The binder covers a patch of strands and loops on the aldehyde-activating protein from Halomonas, a surface that mixes charged side chains with leucines and cysteines.

Target sequence: MSNGPYMRGECQCGAVALLVTGSALAGDEKSGLIWWRQQDLQLAQGELLERDLGDRTIASCAECGQQVWMIFPGRDDIETPLALWPFD

Starting design, a 70-residue helical minibinder: SEERVREFKAYLGEEIFDEALEIARATKGKPLGKNIFKFLESKGFDMNDDRNFAIFQQIVAFLRELRAAQ

This is the structural model for those sequences.
């Protein structure tokens, strides 16, 4: 883990930005998803629309509506679209 | 396109879609997605329903395209 800059992910329109430190817990190119520890990820910019479905909470960008994360109760990881992050 | 507008009107109703257009025109410097989300919720759409949320996303994308073309 680096003491340097965080990795920054953005929604498609750029209004929401997330910052993450540390390594991902898992990634899956086939599903287009990547998982982080919740404690390592934070909302850096923008506003979220949250939907609480009972068995999960889904957050989306308040400007463009793109989903940026999903959380399941009782788990300490957080699922994000792989496309948010500048891996390429 | 006219096909997307017809689909939106068929799903929401013509009056509700026309009101969404007015919200997009009035929303300067404010989050368009949030305003459309709250509007649809106020009209009785269950925004936890996946189909309703998908239509919401498509309408917001369309309205953003329309606004950017001006």
């Amino acid at each position: 883990m680096s003491n340097g800059p965080y990795m920054r992910g953005e929604c498609q329109c750029g209004a929401v930005a997330l910052l993450v430190t540390g390594s991902a817990l898992a990634g899956d190119e086939k599903s287009g998803l990547i998982w982080w520890r919740q404690q390592d990820l934070q909302l850096a910019q923008g506003e979220l629309l949250e939907r609480d479905l009972g068995d999960r909470t889904i957050a989306s960008c308040a400007e463009c509506g793109q989903q940026v994360w999903m959380i399941f109760p009782g788990r300490d990881d957080i699922e994000t679209p792989l496309a948010l992050w500048p891996f390429d | 396109s006219e096909e997307r507008v017809r689909e939106f009107k068929a799903y929401l109703g013509e009056e509700i879609f026309d009101e969404a257009l007015e919200i997009a025109r009035a929303t300067k410097g404010k989050p368009l997605g949030k305003n459309i989300f709250k509007f649809l919720e106020s009209k009785g759409f269950d925004m936890n329903d996946d189909r309703n949320f998908a239509i919401f996303q498509q309408i917001v994308a369309f309205l953003r395209e329309l606004r950017a073309a001006q």

The target's strands contribute Leu49 and Arg51, while its loops supply Glu47, Leu53 and the stretch from Ala62 to Gln67. All structures and binding outcomes here are computed, and none has been measured. Each candidate is made from the best design so far, called the reference, and compared with it. Mutations are always in the binder.

Binder Asn48 sits in a loop, against target Leu53. Does N48F hurt binding?

Prediction: Yes, binding suffers greatly. The phenylalanine touches target Arg51 as well as Leu53, so the contacts alone do not explain the loss.

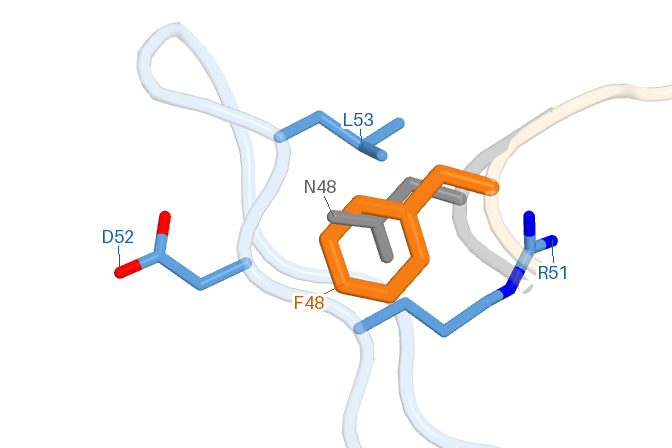
N48F near target Arg51, Asp52 and Leu53, with the old side chain gray, the new one orange and target residues blue. Here and below, any dashes link polar atoms that lie close in one sampled model; a bond that most other predictions lack is treated as absent in the text.

Binder Arg67, in helix 4, forms a salt bridge with target Glu63. What is the effect of R67Q on binding?

Prediction: Strongly negative. The candidate has no reliable bound position. Glutamine can form hydrogen bonds but is uncharged, so losing the attraction to Glu63 is the likely cause.

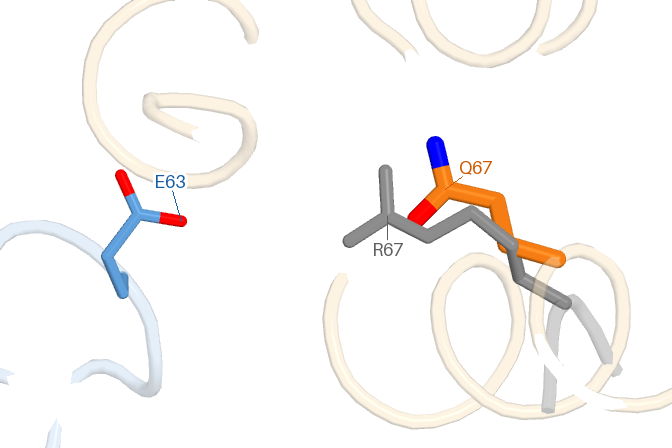
R67Q with target Glu63.

Binder Phe62, also in helix 4, makes no lasting contact with the target. What does F62Y do to affinity?

Prediction: It raises it, and this candidate becomes the reference. The tyrosine makes no lasting contact either, although binder Arg64 now touches target Cys13. The added hydroxyl may act indirectly, perhaps by adjusting how the helix sits.

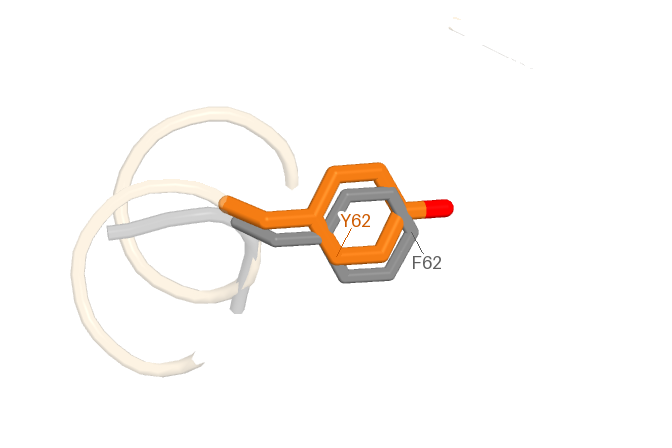
F62Y, with no target residue near enough to draw.

Binder Pro31, in the loop before helix 3, rests on target Ala62. Would P31L weaken binding?

Prediction: No, it helps, and P31L joins F62Y in the reference. The leucine lies against target Glu47 and makes a backbone hydrogen bond to Glu63. Binder Lys30 gains contact with target Ala15 and Glu63, and binder Lys34 with Ala62, while the Cys13 contact disappears. Removing proline's rigid ring may let the loop settle more closely onto the target.

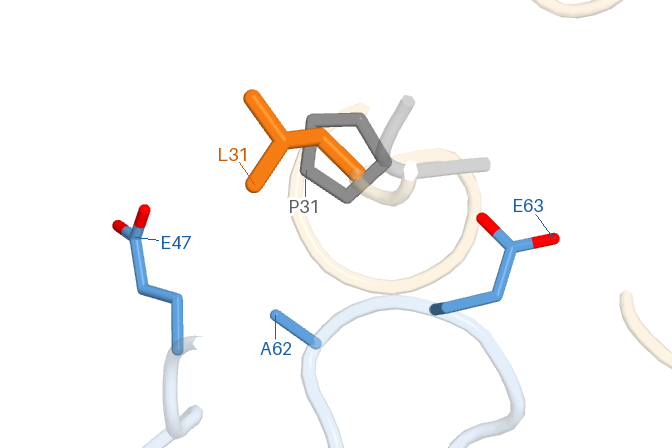
P31L with target Glu47, Ala62 and Glu63.

R67Y puts an aromatic ring where binder Arg67 pairs with target Glu63. What is its effect on binding?

Prediction: Very negative. No dependable complex emerges, which suggests that tyrosine's bulk and hydroxyl cannot replace a positive charge.

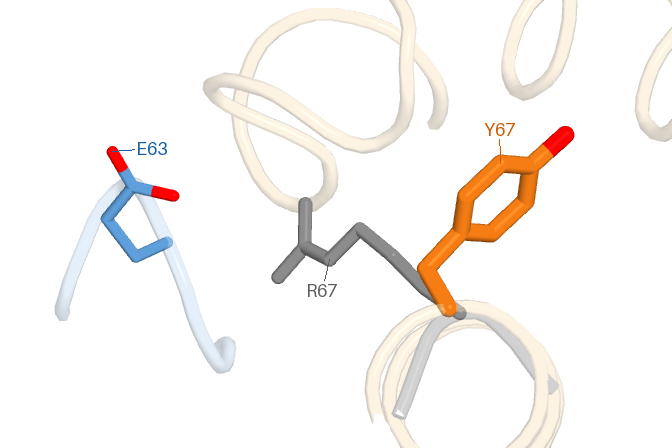
R67Y with target Glu63.

Binder Arg64, in helix 4, lies against target Glu63 and Cys64 and forms a salt bridge with that glutamate. What does R64N do to affinity?

Prediction: It lowers it sharply. The binder's placement becomes uncertain. Asparagine is short and neutral, so it probably gives up both reach and charge pairing.

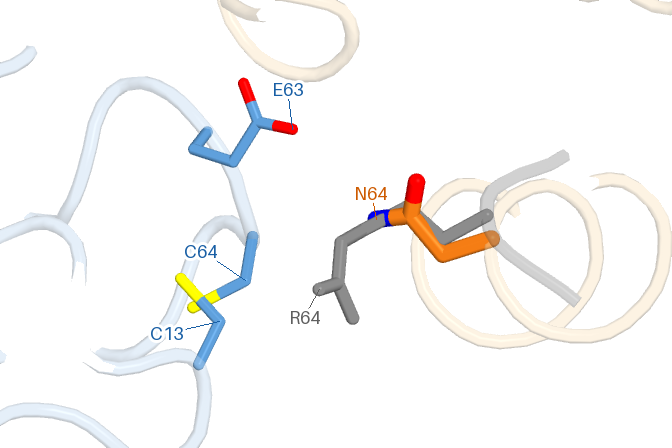
R64N with target Cys13, Glu63 and Cys64.

R67N exchanges binder Arg67, a salt-bridge partner of target Glu63, for a small amide. Does it hurt binding?

Prediction: Yes, badly. The asparagine has no consistent target contact. Binder Lys30 also loses target Ala15 and Glu63, and binder Lys34 loses Ala62, so the salt bridge may help seat other parts of the interface.

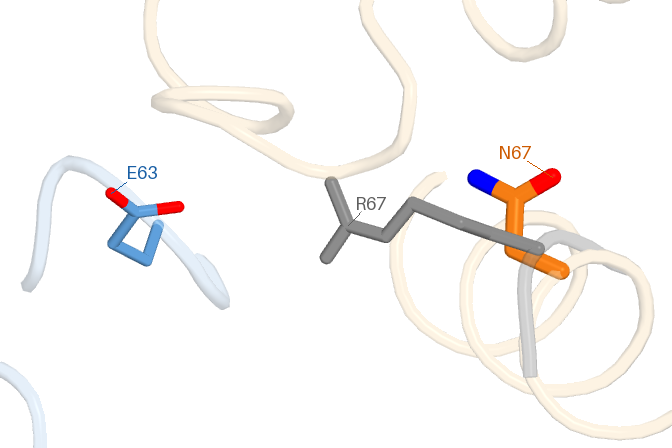
R67N with target Glu63.

Binder Val60, in helix 4, nestles against target Cys64. How does V60E affect binding?

Prediction: Very negatively. No clear binding arrangement is found. A carboxylate is probably costly to bury against cysteine, and nearby target Glu63 may repel it.

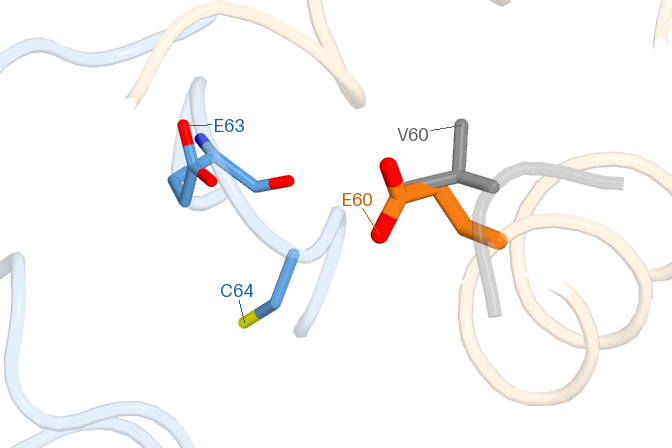
V60E with target Glu63 and Cys64.

The binder's loop residue Lys30 touches target Ala15 and Glu63, and its Val60 touches target Cys64. Its Lys34, in helix 3, meets target Glu47, Leu49 and Ala62, with a salt bridge to Glu47 and a backbone hydrogen bond to Ala62. What does K30A+K34Y+V60I do to affinity?

Prediction: It lowers it greatly. Binder Ala30 only grazes target Ala62 and Glu63. The tyrosine keeps Leu49 and the backbone bond but lacks the salt bridge. The isoleucine still meets Cys64, while binder Arg64 loses its packing against Glu63. Removing two lysines beside acidic residues is a plausible cause, though no single mutation can be blamed.

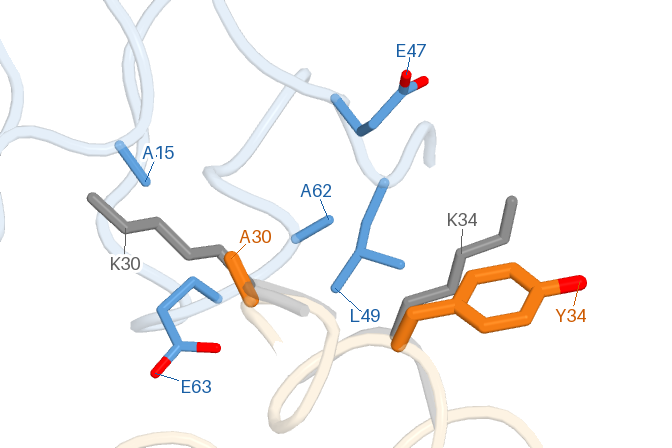
K30A+K34Y with target Ala15, Glu47, Leu49, Ala62 and Glu63.

R64Q places a neutral amide where binder Arg64 touches target Cys64 and pairs with Glu63. Would it harm binding?

Prediction: Yes, severely. The glutamine hydrogen-bonds to Glu63, including its backbone, but these bonds apparently cannot replace arginine's salt bridge and packing. Binder Lys30 also loses target Ala15, and binder Lys34 loses Ala62.

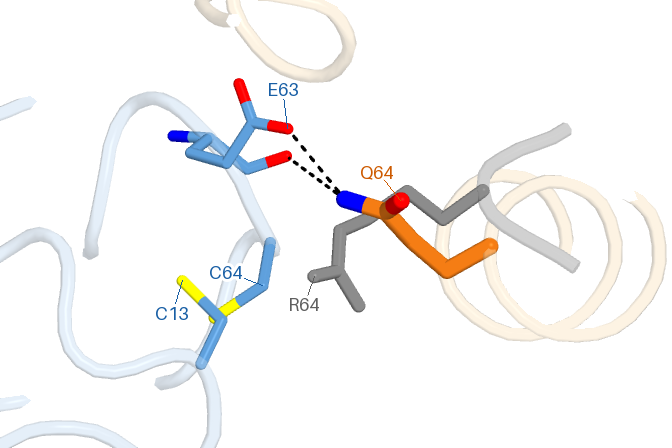
R64Q with target Cys13, Glu63 and Cys64.

R64E reverses the charge of the same binder arginine, beside target Glu63 and Cys64. What is the effect on binding?

Prediction: Strongly negative. The binder cannot be placed with confidence, plausibly because attraction to Glu63 turns into repulsion.

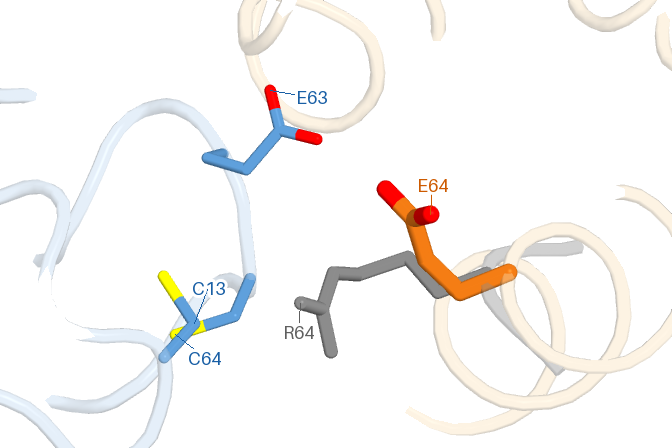
R64E with target Cys13, Glu63 and Cys64.

Binder Phe53, in helix 4, leans on target Arg51. What does F53L do to affinity?

Prediction: It lowers it steeply, leaving no well-defined complex. A flat aromatic ring suits arginine's broad, positively charged end, and the smaller, branched leucine probably cannot offer the same surface.

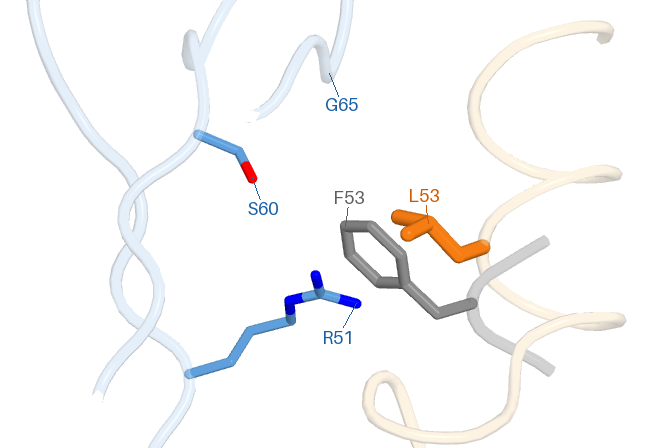
F53L with target Arg51, Ser60 and Gly65.

R67F sets a nonpolar ring where binder Arg67 bridges to target Glu63. Does it hurt binding?

Prediction: Yes, a great deal. The bound arrangement is uncertain. As with glutamine, tyrosine and asparagine here, the missing positive charge is the simplest explanation.

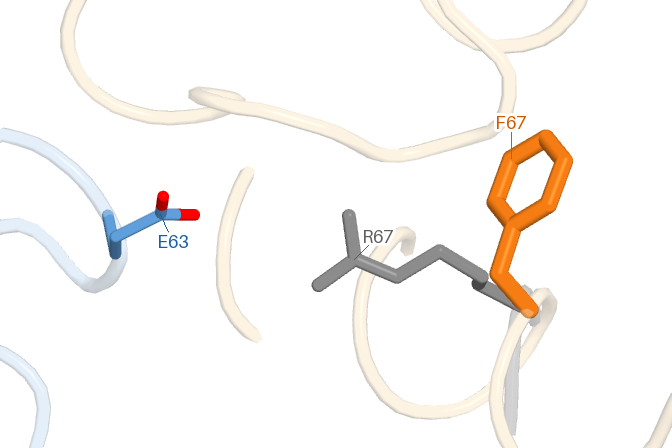
R67F with target Glu63.

Binder Phe37, in helix 3, covers target Leu49 and Arg51. What is the effect of F37L on binding?

Prediction: Neutral, and the reference keeps Phe37. The leucine only brushes Leu49, and binder Lys34 loses its packing against target Ala62. These contacts seem to contribute little, since thinning them has no clear cost.

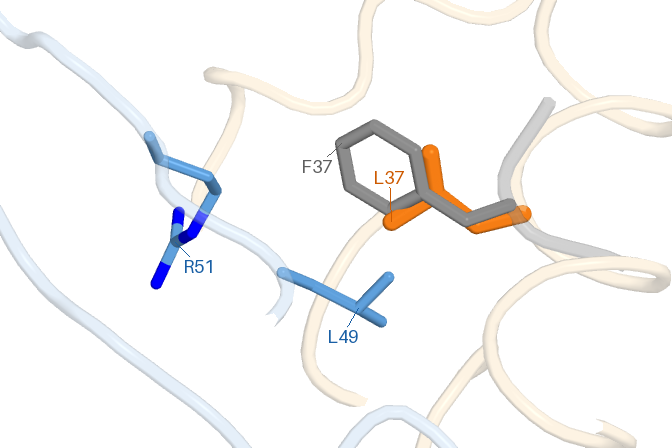
F37L with target Leu49 and Arg51.

R64H brings an imidazole ring to where binder Arg64 contacts target Cys64 and bridges to Glu63. What does it do to affinity?

Prediction: It lowers it sharply. The histidine touches Glu63 and hydrogen-bonds to its backbone, but forms no salt bridge, probably because it is shorter and mostly neutral. Binder Lys30 loses target Ala15 and Glu63, and binder Lys34 loses Ala62. A salt bridge from binder Asp50 to target Arg51 and a contact from binder Phe53 to target Ser60 appear, but do not compensate.

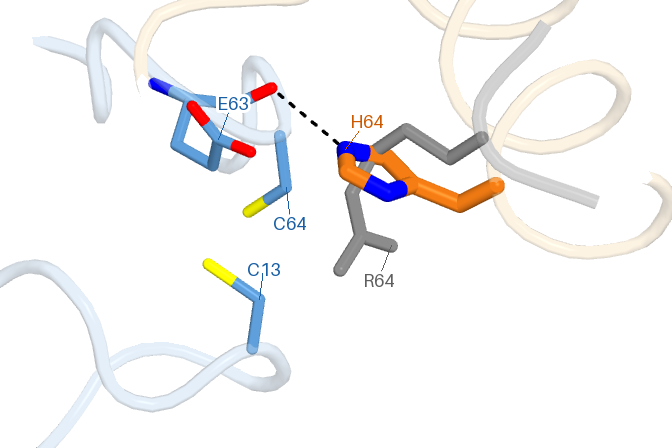
R64H with target Cys13, Glu63 and Cys64.

In the reference, binder Tyr11 in helix 1, Ile16 in helix 2 and Asp50 in helix 4 all lack consistent target contacts. Would Y11F+I16T+D50E weaken binding?

Prediction: No, it helps, and all three mutations are carried forward. Binder Glu50 forms a salt bridge with target Arg51, while Phe11 and Thr16 still make no lasting contact. Glutamate's extra length may steady a pairing that aspartate makes only in some designs, including the starting one. Because the mutations arrive together, the gain cannot be assigned to D50E alone.

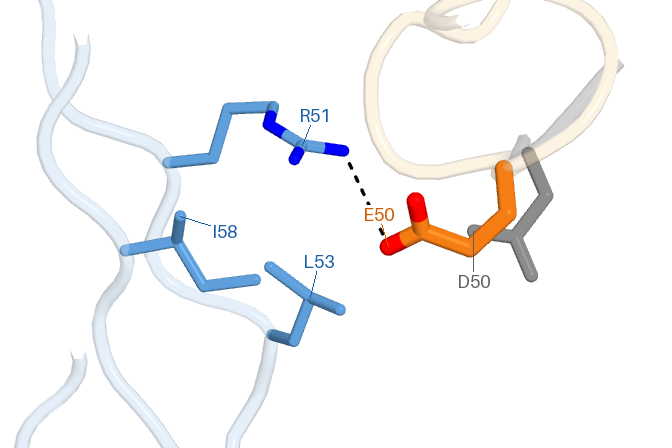
D50E with target Arg51, Leu53 and Ile58.

The best design overall carries Y11F+I16T+P31L+D50E+F62Y. It is predicted to bind far better than the starting design, with a confidently modelled interface.

Final sequence: SEERVREFKAFLGEETFDEALEIARATKGKLLGKNIFKFLESKGFDMNDERNFAIFQQIVAYLRELRAAQ

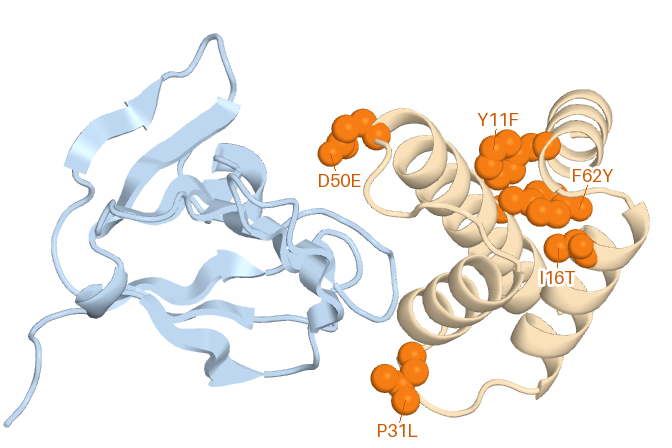
The final complex, with the target pale blue, the binder pale orange and side chains that differ from the start as orange spheres.

The predictions favor a binder that surrounds target Glu63. Binder Arg64 and Arg67 supply long, positive side chains, while the backbone of binder residues 31 to 34 hydrogen-bonds to target Ala62 and Glu63. Leucine is preferred to proline at binder position 31, and tyrosine to phenylalanine at 62, away from direct contact. Binder Val60 offers target Cys64 a nonpolar partner. Target Arg51 is best served by aromatic Phe53 on the binder and, less certainly, by Glu50. Binder Lys30 and Lys34 look worth keeping, though they change only as part of a group, whereas position 37 accepts either phenylalanine or leucine.

The predictions argue against neutral replacements for either binder arginine, acidic residues at 60 or 64, leucine at 53 and phenylalanine at 48. On this surface, new hydrogen bonds or extra packing are not expected to make up for a lost salt bridge to target Glu63.